How do you cover a greasy patch that is surrounded by charges? That is the problem posed by this site on the oxygen regulatory protein NreC from Gammaproteobacteria, where leucine, methionine and tyrosine side chains lie among acidic and basic ones.

The target sequence: MTFGEYTQLKILVVDDHDLIFDGLKSCLAPYPNLELVGFVTDGLSVYEECLKHKPDMVFMDLNLPGMSGVEAIRQLRKRWPDMMIIVLTASDEERKAREALDAGSNGYVLKNGSKSTLLAAIKSVTRGKNFLDPALDAKHIEALSLVEEGDIPVLTPREKQVLKLIFEGKRNRDIAEALLIGLKTVETHRMNIMRKLDAHNVADLMKWAHRMGI

The starting design, a 74-residue minibinder: MRFFRSSPAARAVIERMLRLLEAIARGDGDRTSADYFEEGDEIIDDMFALGLEDEEDELRVAFLRAMAERRRRQ

Folding the sequences together gives this model.
């Protein structure tokens, strides 16, 4: 089995469970061109270990002590634009897969999947293609970042006004003053907007504002 | 420090990180891990924008080590 143009592929494993590393060693043993160069159990150590080992590819768990795997991916991608990053995780939540892809991962594989799924992911990613575990709905996950072409959640007129002011960089107090409403009322509208848009941070809200033409 | 004389902006950003490292080491104030990560990320972004690549690696590692040490003390 070939893995792109790599005669030797250095892989760093990031997971806080020792049995995962042993399982991966067994899984990859038939493939001498795949080299496991290290095992990191703490999200705060990932960057330094990448400087040390200079891996071509990282297997990244999302639930790490110290720093979340998504944030670790974001840091690695900023520093290494071409590093191949495959998420290997127990989480089948499609929103989490979207977050990891947005942060810069190239693949998303479930730990409870087959050995052949992981090997297919390595093969695809080394050839420049993204990979999603077949247990996940790839079209739905892709659509999560492209929702601006699909149905848009219904916001009330007041909620649209609040979202527009957030996009303009106004703080809650400034929004309350501009709309002549209480500060608590702004906070309530903000919470409702985040719930309706399934937004978890300001960056999520900004994506929706652009999509809605606000 | 082995940072060469560069623009005032570059020196200021490096000094901001060094002060943050001192604050993390002291454990002063009411700042949470999230607060420290937010400030650290902002400084790192500024270092990247100024082209301080070698300093970025060195100081990011120092920052992440400081956060790991802080967590062990908690």
């Amino acid at each position: 089995m070939t893995f792109g143009e790599y005669t030797q592929l250095k892989i760093l494993v990031v997971d806080d469970h020792d049995l995962i590393f042993d399982g991966l060693k067994s899984c990859l043993a038939p493939y001498p061109n795949l080299e496991l160069v290290g095992f990191v159990t703490d999200g705060l150590s990932v960057y330094e270990e990448c400087l040390k080992h200079k891996p071509d590819m990282v297997f990244m768990d999302l639930n790490l002590p110290g720093m979340s795997g998504v944030e670790a991916i974001r840091q690695l991608r900023k520093r290494w634009p071409d590093m191949m990053i495959i998420v290997l995780t127990a989480s089948d939540e499609e929103r989490k897969a979207r977050e990891a892809l947005d942060a810069g991962s190239n693949g998303y594989v479930l730990k409870n999947g087959s050995k052949s799924t992981l090997l297919a992911a390595i093969k695809s990613v080394t050839r420049g293609k993204n990979f999603l575990d077949p247990a996940l709905d790839a079209k739905h996950i892709e659509a999560l970042s492209l929702v601006e072409e699909g149905d848009i959640p219904v916001l009330t007129p007041r909620e649209k006004q609040v979202l527009k002011l957030i996009f303009e960089g106004k703080r809650n107090r400034d929004i309350a003053e501009a709309l002549l409403i209480g500060l608590k009322t702004v906070e309530t509208h903000r919470m409702n907007i985040m719930r309706k848009l399934d937004a978890h941070n300001v960056a999520d809200l900004m994506k929706w504002a652009h999509r809605m033409g606000i | 420090m082995r940072f060469f004389r560069s623009s005032p902006a570059a020196r200021a950003v490096i000094e901001r990180m060094l002060r943050l490292l001192e604050a993390i080491a002291r454990g002063d104030g009411d700042r949470t891990s999230a607060d420290y990560f937010e400030e650290g990320d902002e400084i790192i972004d500024d270092m990247f924008a100024l082209g301080l690549e070698d300093e970025e690696d060195e100081l990011r590692v120092a920052f992440l080590r400081a956060m790991a040490e802080r967590r062990r003390r908690q």

All structures and binding effects here come from prediction, not measurement. Each mutant is compared with the working design, meaning the best one so far.

Q: What is the binding consequence of R71Q?

A: Reduced binding is predicted. On helix 4 of the binder, R71 forms a salt bridge with the target's D42. Glutamine is polar but neutral, and the mutant has no reliable modelled pose. The lost charge is the likely cause, and R71 stays.

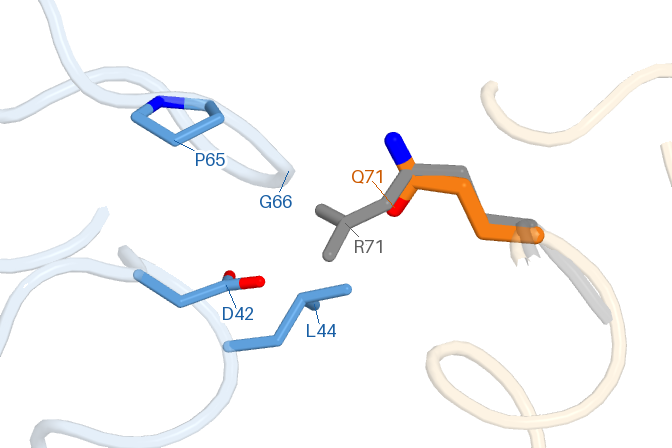
R71Q near target D42, L44, P65 and G66, with the old side chain in gray, the new one in orange and target residues in blue. Only one of the repeated predictions is pictured each time, with dashes for its possible hydrogen bonds; the description keeps to bonds found in a majority of the models.

Q: Would D45E/E56S/D57V be preferred over the working design?

A: No, the working design is predicted to bind far better. Its D45, on helix 3, pairs with target K78, which E56 only grazes. D57, on helix 4, hydrogen-bonds to target Y47, rests against L51 and forms a salt bridge with R79. The mutant cannot be placed with confidence. Valine cannot make those polar links, but the blame may be shared.

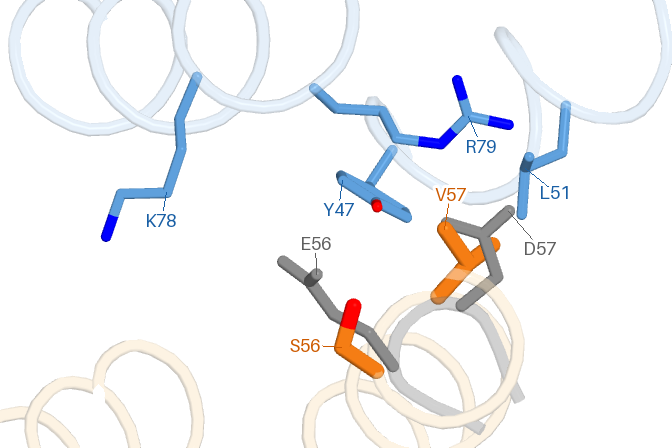
D57V and E56S with target Y47, L51, K78 and R79.

Q: What does R60A/R65Q/M67I do to binding?

A: It greatly weakens predicted binding. Along helix 4, R60 lies against target Y47, R65 pairs with target E48, and the binder's M67 covers target L44. All three get shorter side chains, and no dependable pose emerges. Lost packing and lost charge pairing could both contribute.

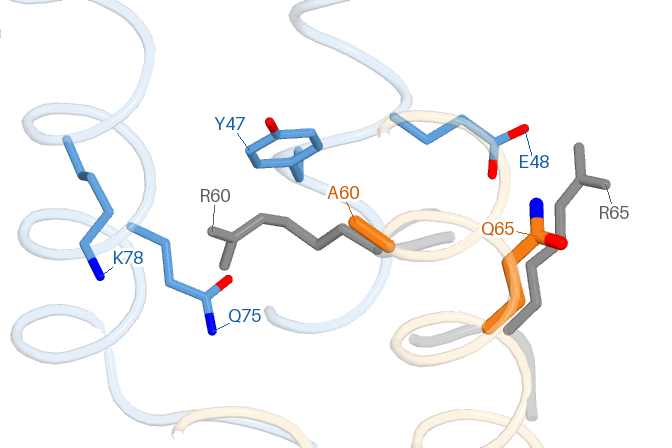
R60A and R65Q with target Y47, E48, Q75 and K78.

Q: Would F37A be a stronger or a weaker candidate?

A: Much weaker, the prediction suggests. F37 reaches from helix 3 onto the target's L44 and M67. Alanine leaves only a methyl group, probably too little to cover that nonpolar surface, and the mutant finds no clear pose.

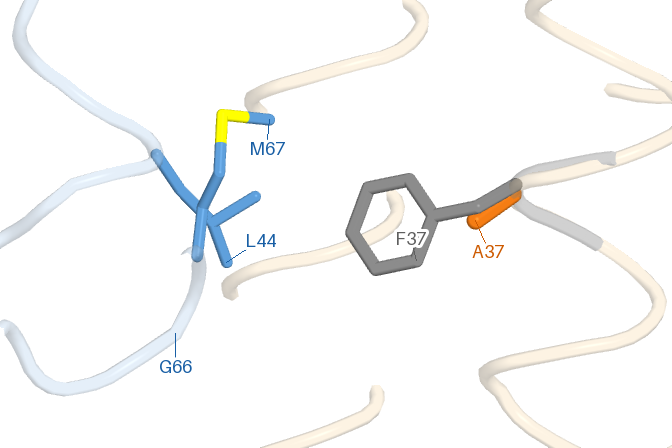
F37A with target L44, G66 and M67.

Q: Could V61A/R65M/A68V cost the binder some of its grip?

A: Yes, the modelled grip loosens sharply. On helix 4, V61 sits against target Y47 and E48, R65 pairs with E48, and A68 touches L44. The substitutions shrink one contact, remove a charge and add branching. With the resulting pose uncertain, none can be singled out.

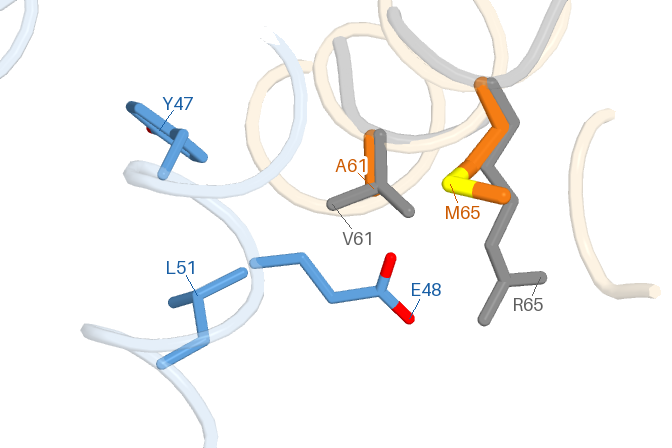
V61A and R65M with target Y47, E48 and L51.

Q: Does R71L push affinity up or down?

A: Down, as computed. Leucine cannot keep the salt bridge to target D42, and again no trustworthy pose appears. A polar and a nonpolar replacement both fall short, which points to the positive charge as what matters.

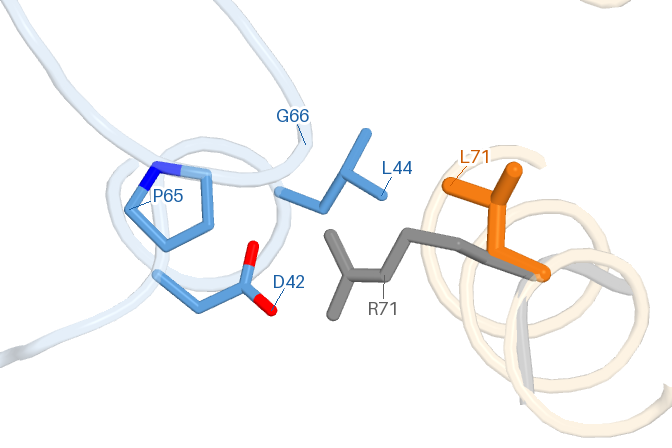
R71L with target D42, L44, P65 and G66.

Q: How would you summarise the effect of D57W?

A: Greatly reduced binding is expected. Aspartate serves both target Y47 and R79 with one small carboxylate. Tryptophan is bulky and uncharged, and presumably cannot fill that role, though the mutant's pose is too uncertain to show it. The starting sequence remains the working design.

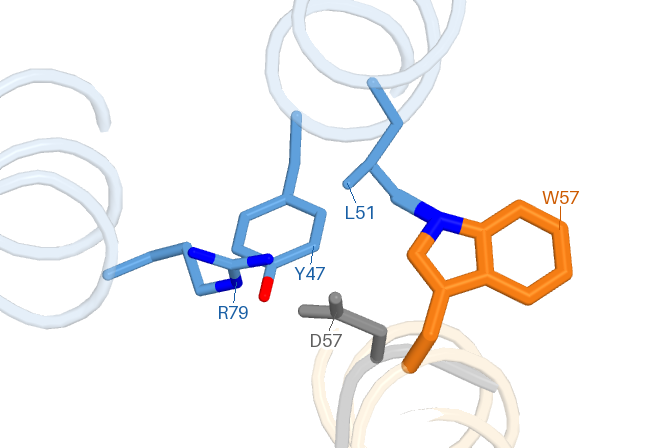
D57W with target Y47, L51 and R79.

Q: Would A68R be preferred for engaging the target?

A: Yes, it is predicted to bind better. Alanine on helix 4 simply touches target L44. Arginine keeps that contact and adds a hydrogen bond to target S45 as the pose shifts. A long stem with a polar tip seems to suit the edge of the greasy patch, and A68R joins the working design.

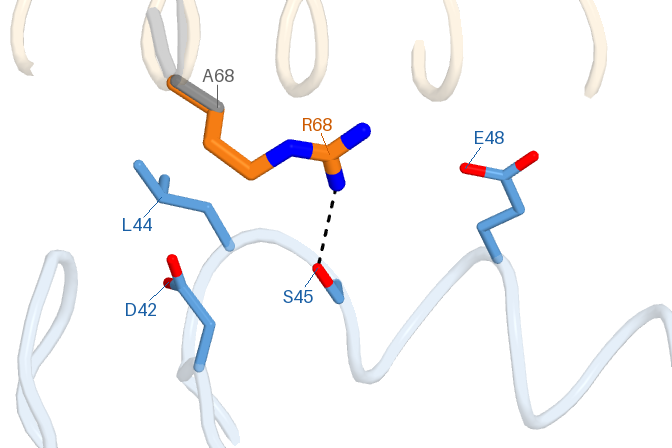
A68R with target D42, L44, S45 and E48.

Q: What does R60D do to binding?

A: It weakens computed binding severely. R60 now both lies against target Y47 and hydrogen-bonds to it, while sitting near the like-charged K78. Reversing the charge could ease that repulsion, yet no convincing pose results. Aspartate may be too short and polar to cover the tyrosine.

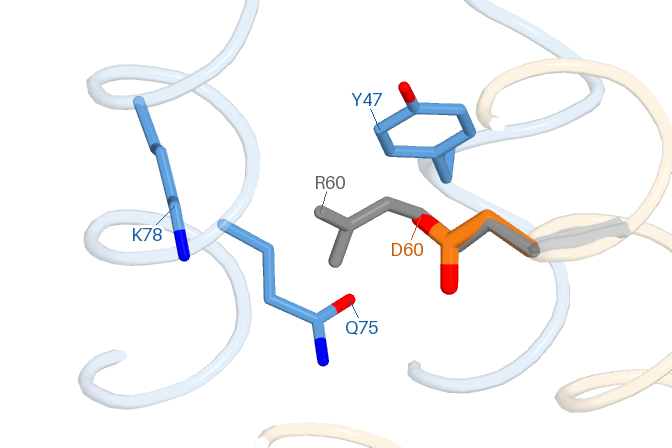
R60D with target Y47, Q75 and K78.

Q: Would R60M make a stronger or a weaker candidate?

A: Stronger, by prediction. Methionine gives up the hydrogen bond but stays against target Y47 and also reaches Q75. The pose shifts, and the binder's F48 settles onto target R79. The likely benefit is keeping a long side chain while removing the positive charge near K78. R60M is carried forward with A68R.

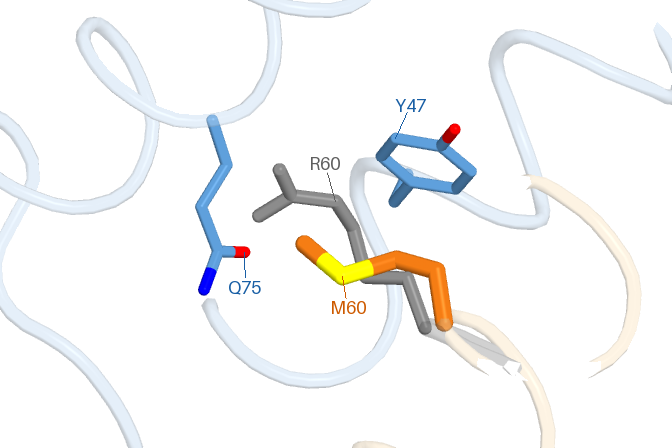
R60M with target Y47 and Q75.

Q: Could R68F cost the binder some grip?

A: Yes, a great deal of its predicted grip. In the current pose, R68 forms a salt bridge with target D42 besides contacting L44 and S45. Phenylalanine leans on D42 and L44 but makes neither polar bond, leaving a nonpolar ring beside a carboxylate. The shifted pose brings the binder's R71 against target G66, which apparently does not compensate.

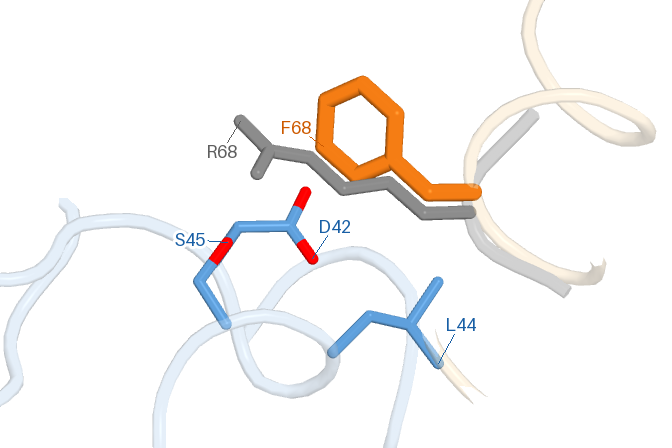
R68F with target D42, L44 and S45.

Q: In your view, does E53Y/V61L/R71H move affinity up or down?

A: Far down, in the model. The binder's loop residue E53 only brushes target L183, and tyrosine there finds no lasting partner. L61 trades target Y47 for L51 while keeping E48. H71 rests on target G66, and the D42 salt bridge is gone. The pose shifts, adding contact between the binder's L64 and target M67. Losing that bridge fits the other R71 results, but its share here is unknown.

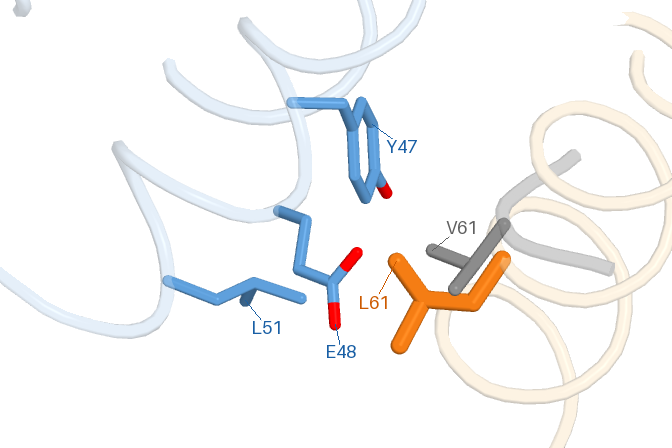
V61L with target Y47, E48 and L51.

Q: What is the consequence of M60L?

A: Reduced predicted binding. Leucine still meets target Y47, but the pose shifts and the Q75 contact disappears. Hydrophobicity alone seems insufficient, and methionine's longer, unbranched reach probably matters. M60 stays.

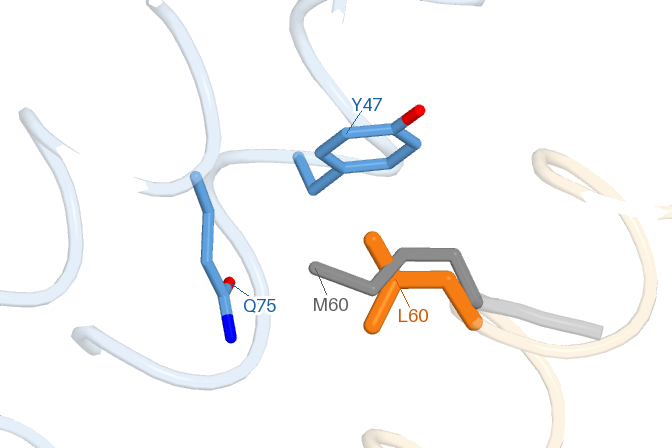
M60L with target Y47 and Q75.

Q: Would G27D/S33K/D41N be preferred over the working design?

A: Yes, it is expected to bind better. Loop position 27 has no stable target contact before or after, and K33 on helix 3 only just reaches target G66. Further along that helix, D41 sits near the like-charged target E71, whereas N41 hydrogen-bonds to it. The pose shifts, bringing the binder's A9 onto target K184 and its L64 onto target M67. Turning repulsion into a hydrogen bond is a plausible explanation, though no mutant isolates it. All three substitutions are kept.

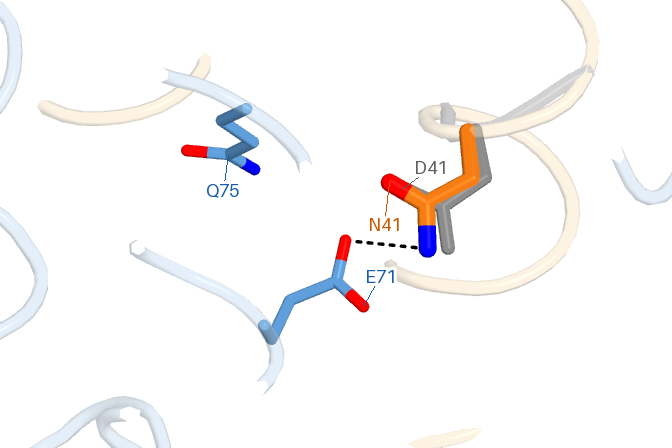
D41N with target E71 and Q75.

Q: What does F37L do to binding?

A: Nothing notable; predicted binding holds about steady. Phenylalanine covers target L44 and M67, while leucine merely skims G66 and M67, so the contacts do not explain the tolerance. Leucine may retain enough nonpolar bulk where alanine, in an earlier design, does not. The working design keeps F37.

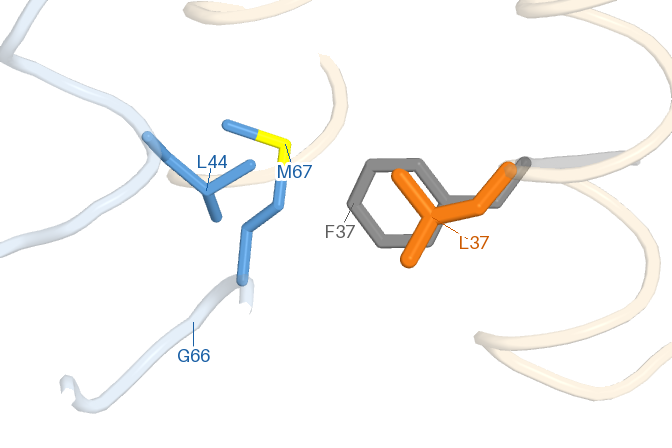
F37L with target L44, G66 and M67.

Q: Would L64W be a stronger or a weaker candidate?

A: Far weaker, as modelled. From helix 4, L64 nestles among target L44, Y47 and M67. Tryptophan keeps those partners and adds Q75, but its neighbours pay. The binder's F37 loses target L44, D57 no longer lies against R79, and N41 switches its hydrogen bond from E71 to Q75. The large ring probably crowds the interface, and L64 stays.

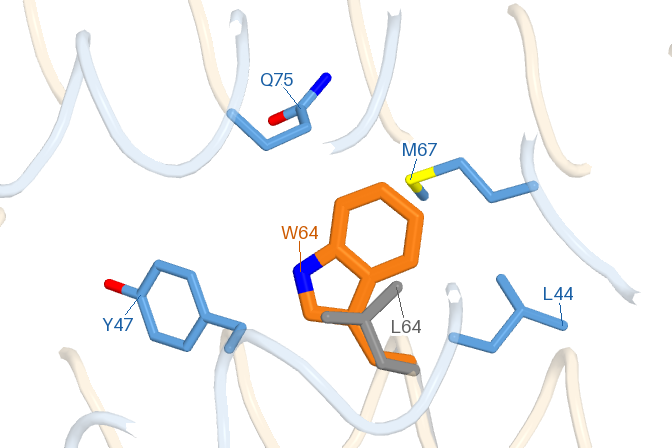
L64W with target L44, Y47, M67 and Q75.

The best design overall carries G27D/S33K/D41N/R60M/A68R and is predicted to bind far better than the start: MRFFRSSPAARAVIERMLRLLEAIARDDGDRTKADYFEEGNEIIDDMFALGLEDEEDELMVAFLRAMRERRRRQ

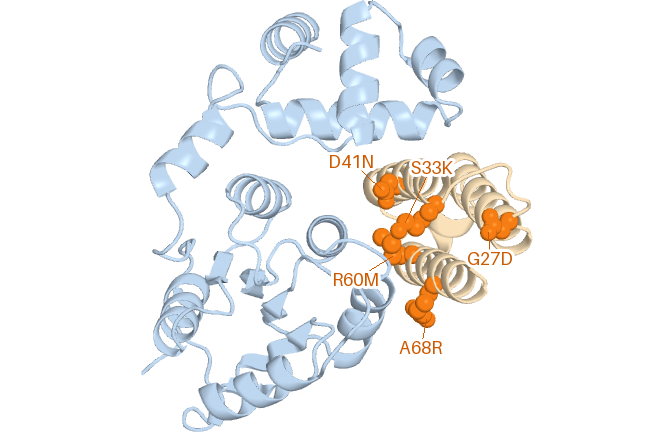
The whole final complex, with the target in pale blue, the binder in pale orange and the side chains that differ from the start as orange spheres.

For this target, the predictions favor a fitted nonpolar centre. The binder's F37, L64 and M67 cover the patch formed by target L44, Y47 and M67. Position 37 appears to need some bulk, with leucine tolerated, and position 60 does best with a long, flexible, neutral side chain spanning target Y47 and Q75.

Around that centre, they favor matched polar partners: arginines at binder positions 68 and 71 for target S45 and D42, and aspartate at 57 for Y47 and R79. The binder's N41, D45 and R65 meet target E71, K78 and E48 respectively, though these positions are only varied in combination. Its E42 and D46, never varied, pair with target R158.

The substitutions to avoid, on these predictions, are those that strip charge from binder positions 57, 68 or 71, cut 37 down to alanine, shorten 60, or force tryptophan into 64.